A nanobody against a phosphoglucomutase from Eubacteriales

How does a binder grip a surface where acidic and greasy side chains alternate along a strand, with lysines in a loop nearby? Charged groups need partners or water, while hydrocarbon needs cover. That is the problem this site on a Eubacteriales phosphoglucomutase poses for a nanobody.

Target sequence, possibly a single domain of the enzyme: MFVEKLNKKPSGVYIIEEEKDIVNGIWEGFLDHDNVNHQSISIYTEPKFTGEKVDNYFISTPSETPWKTHLKVFSKSEKIYIVYETTGDQVEAEDINSINQRFDDYRENGVIDGGYFIRDGDM

Starting nanobody: QVQLQESGGGLVQAGGSLRLSCAASGRTSSIDEMGWFRQAPGKEREFVAAIDLGGGSTNYADSVKGRFTISRDNAKNTVYLQMNSLKPEDTAVYYCAAIVKLGRHTLYEYWGQGTQVTVSS

Structure prediction before any mutation:
Amino acid sequence: MFVEKLNKKPSGVYIIEEEKDIVNGIWEGFLDHDNVNHQSISIYTEPKFTGEKVDNYFISTPSETPWKTHLKVFSKSEKIYIVYETTGDQVEAEDINSINQRFDDYRENGVIDGGYFIRDGDM
Amino acid sequence: QVQLQESGGGLVQAGGSLRLSCAASGRTSSIDEMGWFRQAPGKEREFVAAIDLGGGSTNYADSVKGRFTISRDNAKNTVYLQMNSLKPEDTAVYYCAAIVKLGRHTLYEYWGQGTQVTVSS
């Protein structure tokens, strides 16, 4: 699933809440945005900072991609809501290559001049 | 590109009432919900109440249910928080927030400057 990148803020932070499904008592994965303030992470069983606070989780960061945040969260709830601060996302080479591929697809399949762009197909 | 202006805070005795207002200006068409959060010194920010600008459904923190009412005036791009039966525990800076939903993500994108509510015993 494609997640829209957040532009870096010159000052201040974004406050993000991600809804995740617990499967067999666990959710494990990367947060969808980069440059997360690990001290700002709070996890709840209901949206909008409500329900019970979930304290049983582990944070890690891959050495080769230090801007990414990985969590392993344990909860009896069916859903959790992970709230955190970020200054915005890292632009990576893959992001640029993805744009080039979409442009190539439009060139082959869509009208570029004299009309509306046909949106790239399913991502 | 959205500005939020809060008003209505002040000092009130326990058992009293206040009404907070939050006027939104700018490009407000992207906002899905508006709500109120509060923060007392040395404590984490906590949710108070929110209203869905589309369907008008409301939700409240358990600590304020039955005492606080959130409402909206679409013509003025304004939401209100009517606070009744106030307790000293309600003392905090109250912040208005404009909330944008992006699929399974919620972005708390715009915040007001805050208005102080002080409830004396």

All structures and binding effects here are computed, and none is measured. Residues are numbered sequentially along each chain, not by an antibody scheme.

At the start, the binder's CDR3 loop pairs backbone to backbone with target I15, E17 and E19. Its framework rests on the target loop spanning K48 to T50, and binder E33 and E44 form salt bridges with target K48 and K53. Each round edits the current lead, initially this starting design.

1. True or false: E33->K would boost the binder's affinity. Result: False; predicted affinity falls sharply, and no reliable pose emerges. The edit replaces the CDR1 salt bridge to target K48 with a second positive charge, so repulsion is a likely cause.

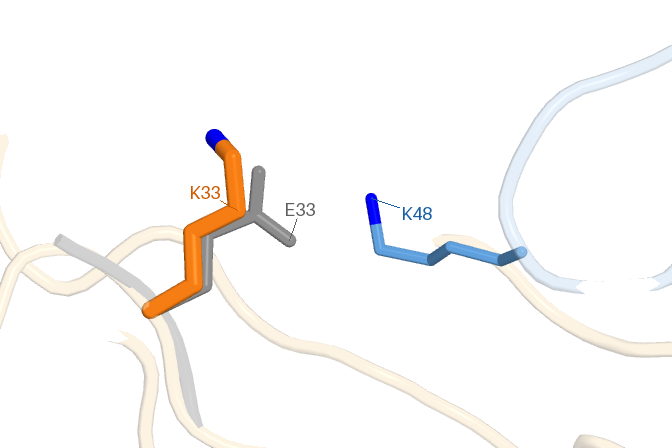
E33->K laid onto the earlier pose beside target K48, with the old side chain gray, the new one orange and target residues blue. Dashes in these pictures mark polar contacts in a single prediction; the discussion ignores those that don't recur across predictions.

2. What's the binding verdict on E33->I, A50->Y and T106->N together? Result: Unfavorable, with far weaker predicted binding and no trustworthy pose. In the lead, binder E33 and A50 both meet target K48, while binder T106 pairs with target E17. Losing the salt bridge and crowding the lysine could both hurt, but the edits cannot be judged separately.

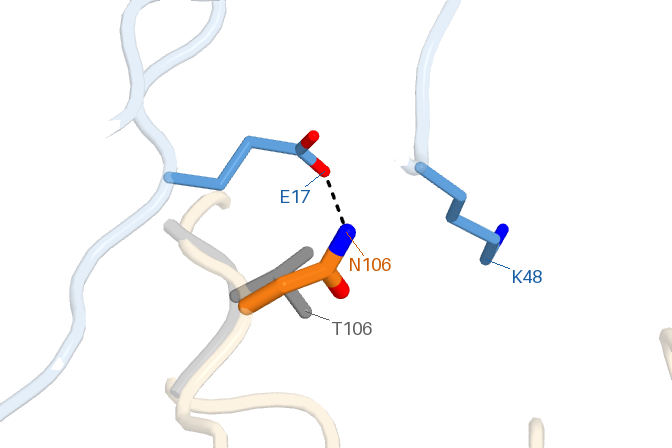
T106->N, with target E17 and K48.

3. True or false: the variant with N59->G, R104->D and E109->Y binds less tightly than the current lead. Result: False; it is predicted to bind more tightly, and it becomes the lead. Binder 59 loses a faint touch on target K48, and binder 104 gives up its backbone pairing with target E19 and its salt bridges to E19 and D21.

The pose shifts, and CDR3 slides along the strand by one residue. Where E109 had no lasting contact, Y109 takes over the former job of binder Y108: it pairs with the backbone of target I15, packs against I15, E17 and F49, and hydrogen bonds to E17. Binder H105 now pairs with target E19. The new alignment may explain the gain, though no single edit can claim it.

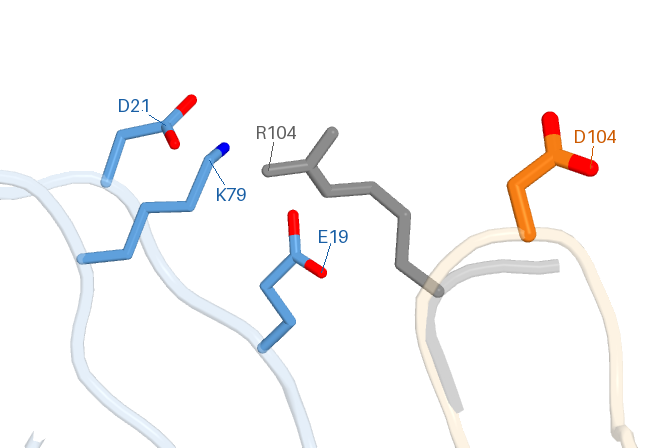
R104->D, with target E19, D21 and K79.

4. E33->D: good idea or bad idea for binding? Result: Bad idea; predicted binding drops. The salt bridge to target K48 survives, but binder F37 loses contact with that lysine while binder L107 gains it. The shorter aspartate may hold the lysine in a less suitable position.

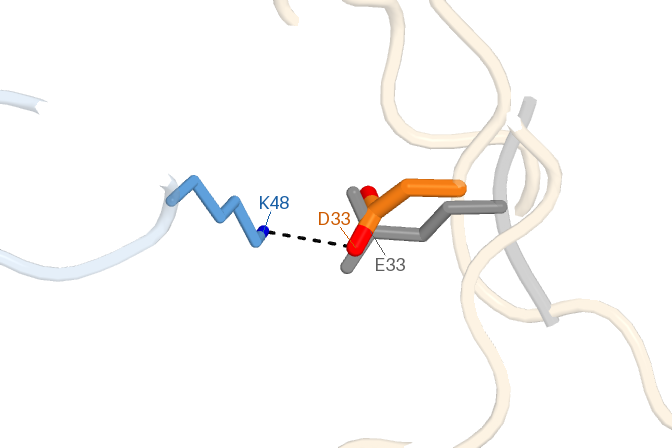
E33->D, with target K48.

5. True or false: I99->P, T106->S and Y110->E together would raise affinity. Result: False; computed affinity goes down. Proline loses the isoleucine's packing against target K48, serine settles against target E18 where threonine only grazed the surface, and binder 110 makes no lasting contact either way. Elsewhere, binder H105 loses a hydrogen bond to target E19, and binder Y108 leaves target I16. These losses may outweigh new packing by binder L102, but the responsible edit is unclear.

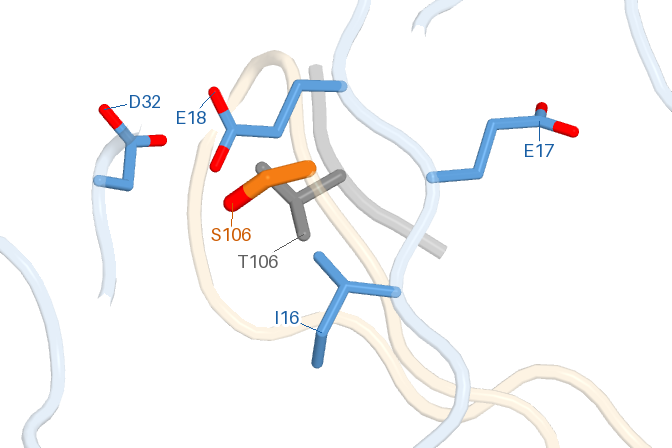
T106->S, with target I16, E17, E18 and D32.

6. What's the verdict on Y109->F? Result: Unfavorable, with much weaker modelled binding. Phenylalanine keeps the backbone pairing and the packing on target I15, E17 and F49, but lacks the hydroxyl that hydrogen bonds to E17. That bond appears valuable, perhaps because a carboxylate covered by a ring needs a polar partner.

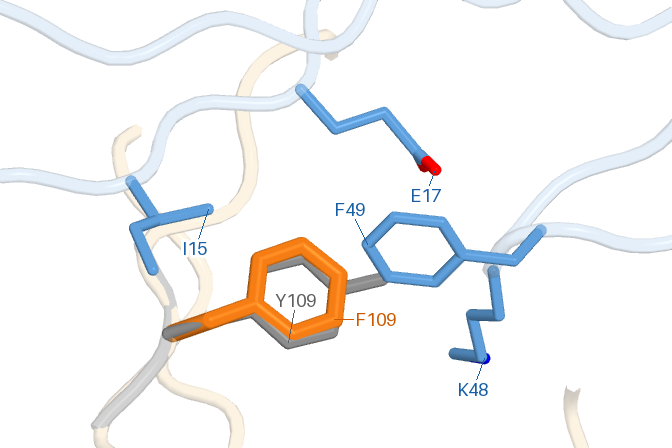
Y109->F, with target I15, E17, K48 and F49.

7. True or false: the variant with E33->D, I99->D and L102->Y binds less tightly than the current lead. Result: True, far less tightly by prediction, and it has no dependable pose. In the lead, binder E33 and I99 both contact target K48, while L102 has no regular partner. E33->D is already unfavorable alone, and swapping greasy packing for another charge may add to the damage.

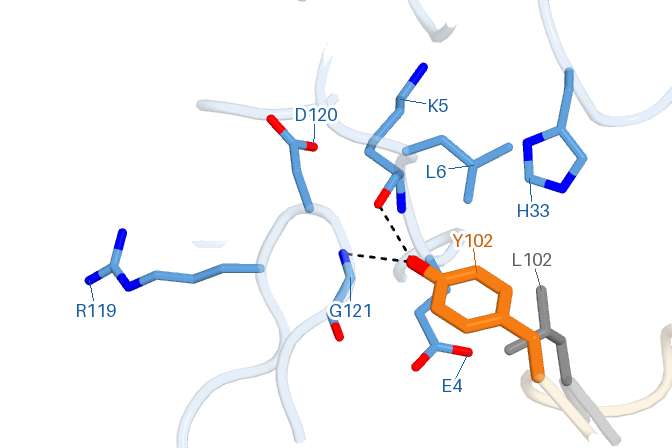
L102->Y, with target E4, K5, L6, H33 and R119 to G121.

8. L107->I: good idea or bad idea? Result: Bad idea; binding is expected to weaken. Both residues pair with the backbone of target E17 and pack against it, and binder T106 even gains contacts with target E18 and D32. The contacts do not explain the drop.

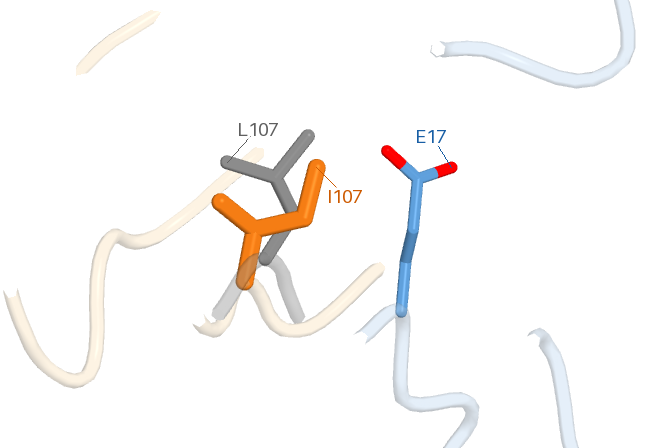
L107->I, with target E17.

9. True or false: L107->W would boost affinity. Result: True, predicted affinity goes up, and the edit is carried forward. Tryptophan keeps leucine's contacts with target E17 and also reaches E19. Its broad ring plausibly covers the carbon stems of both glutamates, which point to the same side of the strand. Binder A50 also regains its packing on target K48, and binder T106 hydrogen bonds to target D32.

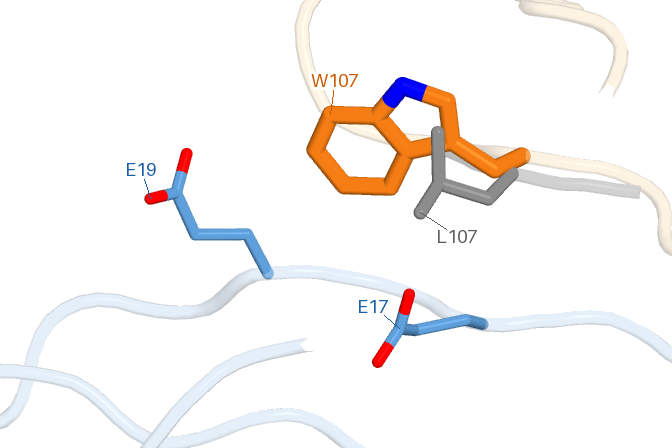
L107->W, with target E17 and E19.

10. What's the binding verdict on Y108->L? Result: Favorable, with stronger predicted binding, so this variant is the new lead. Leucine gives up tyrosine's hydrogen bond to target K9 but still packs against target Y14 and I16. Binder L102 now pairs with the backbone of target E4 and packs on E4 and L6, while binder I99 and W111 slip off target K48 and I15, respectively. The smaller side chain may let the loop settle against the target's N-terminal stretch.

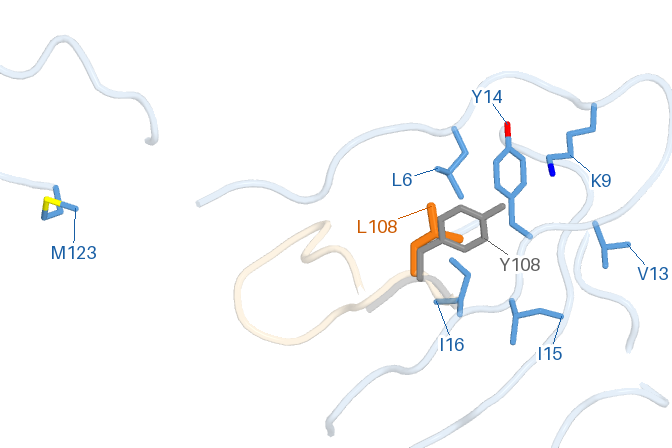
Y108->L, with target L6, K9, V13 to I16 and M123.

11. True or false: the variant with E33->D, G103->L and W107->F binds less tightly than the current lead. Result: True; modelled binding is far weaker. Aspartate keeps the bridge to target K48, and the new leucine packs on target F2, which glycine only brushed. Phenylalanine keeps the backbone pairing but loses tryptophan's packing on target E17 and E19, and binder L102 lets go of target E4 and L6. All three edits may contribute.

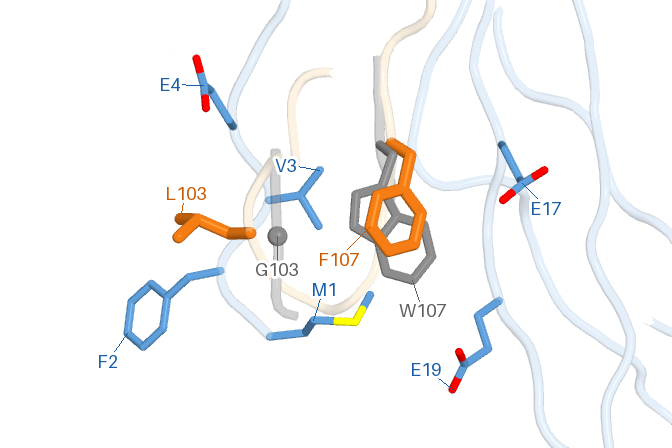
W107->F and G103->L, with target M1 to E4, E17 and E19.

12. E33->Y: good idea or bad idea? Result: Bad idea; predicted binding drops steeply. The salt bridge to target K48 disappears, and tyrosine finds no lasting contact in its place. The bulky ring seems unable to present its oxygen where the lysine needs one.

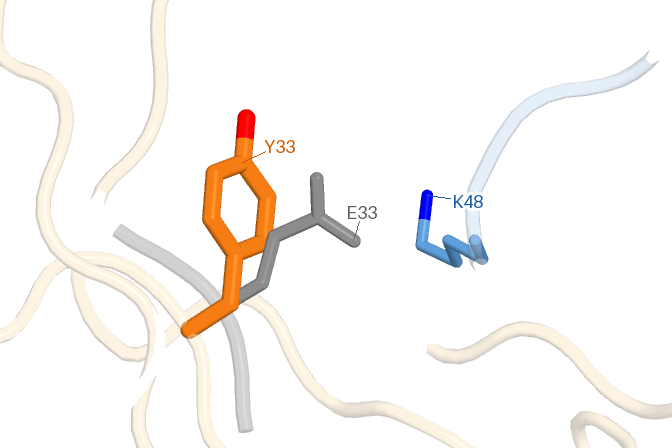
E33->Y, with target K48.

13. True or false: D104->S would raise affinity. Result: False; computed affinity stays about level, and the lead keeps D104. Aspartate rests against target M1, whereas serine only skims it. Neither that contact nor the negative charge seems to matter much.

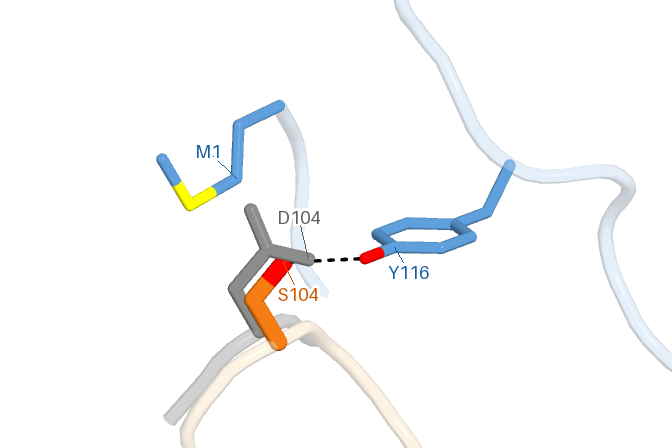
D104->S, with target M1 and Y116.

14. What's the verdict on Y109->M? Result: Unfavorable, with far weaker predicted binding in a different pose. Methionine pairs with the backbone of target V13 instead of I15 and packs on I15, Y116 and F117, abandoning E17 and F49. A flexible, greasy chain apparently cannot hold the alignment that the ring holds.

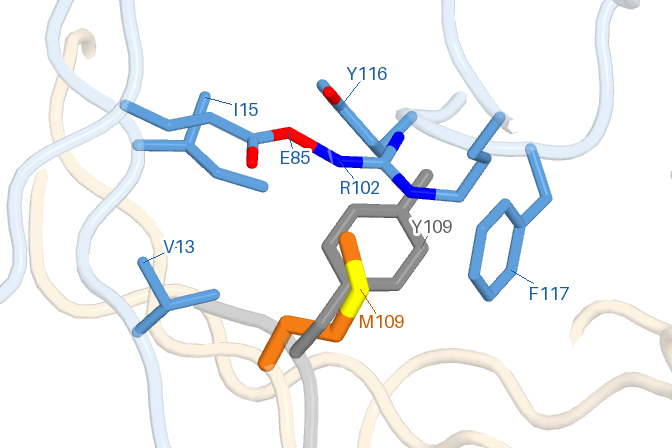
Y109->M, with the old binder laid onto the new pose, and target V13, I15, E85, R102, Y116 and F117.

15. True or false: the E33->Q variant binds less tightly than the current lead. Result: False; predicted binding is roughly equal, and E33 stays. A hydrogen bond to target K48 replaces the salt bridge. Glutamine shares glutamate's length, so the position seems to need an accepting oxygen at the right reach more than a charge. That would also fit the poorer showing of aspartate, lysine and tyrosine.

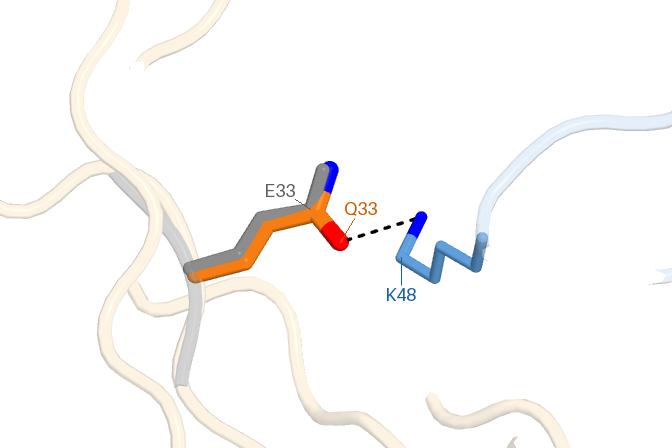
E33->Q, with target K48.

16. Y109->F, now alongside W107 and L108: good idea or bad idea? Result: Bad idea; modelled binding drops, though less severely than in round 6. The ring retains its contacts with target I15 and its packing on E17, but loses the hydrogen bond to E17 and the contact with F49. The hydroxyl appears to matter in both settings.

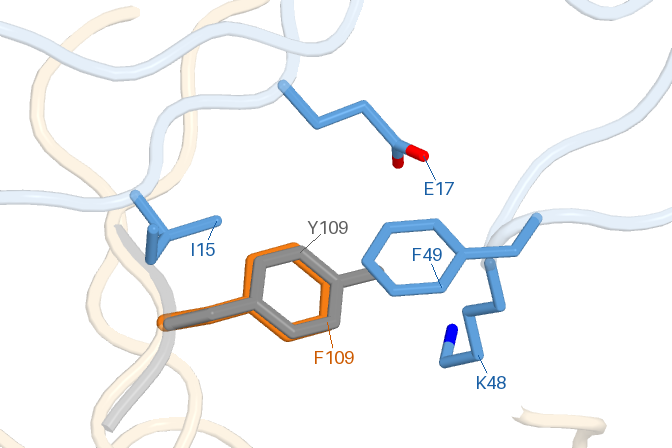
Y109->F, with target I15, E17, K48 and F49.

17. True or false: Y109->A would boost affinity. Result: False; predicted affinity plunges and the pose changes. Alanine still packs on target I15, but leaves E17 and F49 and, like methionine, pairs with the backbone of V13. This suggests that the side chain helps set where the loop sits along the strand.

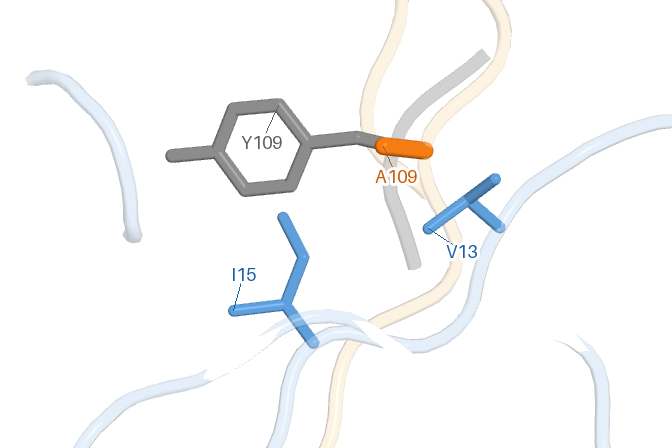
Y109->A, with the old binder laid onto the new pose, and target V13 and I15.

18. What's the binding verdict on Y109->D? Result: Unfavorable, with far weaker computed binding and no credible pose. In tyrosine's place, aspartate would offer little cover for target I15 and F49 and would bring a negative charge near E17. Both probably count against it.

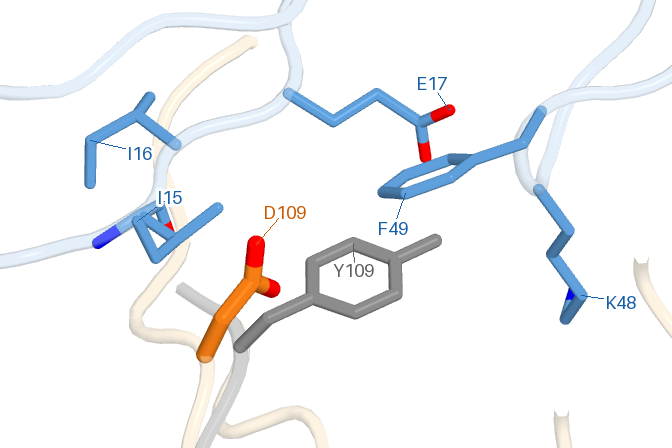
Y109->D laid onto the earlier pose, with target I15, I16, E17, K48 and F49.

The best design overall comes from round 10 and carries N59->G, R104->D, L107->W, Y108->L and E109->Y. It is predicted to bind far better than the start, with a confidently modelled interface.

Final nanobody: QVQLQESGGGLVQAGGSLRLSCAASGRTSSIDEMGWFRQAPGKEREFVAAIDLGGGSTGYADSVKGRFTISRDNAKNTVYLQMNSLKPEDTAVYYCAAIVKLGDHTWLYYWGQGTQVTVSS

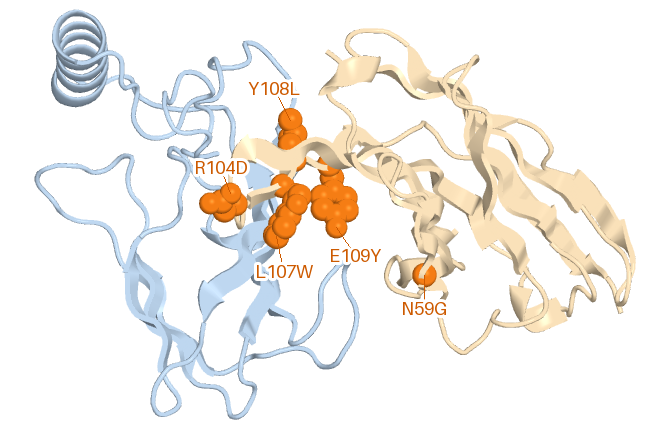
The whole final complex, with the target pale blue, the binder pale orange and side chains that differ from the start as orange spheres.

So what does this target want? The predictions favor a CDR3 whose residues 105, 107 and 109 pair with the backbone of target E19, E17 and I15. Binder 109 does best as tyrosine, with a ring for target I15 and F49 and a hydroxyl for E17. Binder 107 favors tryptophan's broad face across the two glutamates. Binder 108 favors leucine against target Y14 and I16, accompanied by binder L102 resting on target E4 and L6.

At target K48, the models prefer glutamate or glutamine at binder 33. Binder F37, F47 and A50 pack around that lysine, and binder E44 bridges to target K53, though none of these is tested alone. Binder 104 accepts either aspartate or serine.

The predictions argue against a shorter, positive or aromatic side chain at binder 33, isoleucine at 107, and giving up either the ring or the hydroxyl at 109.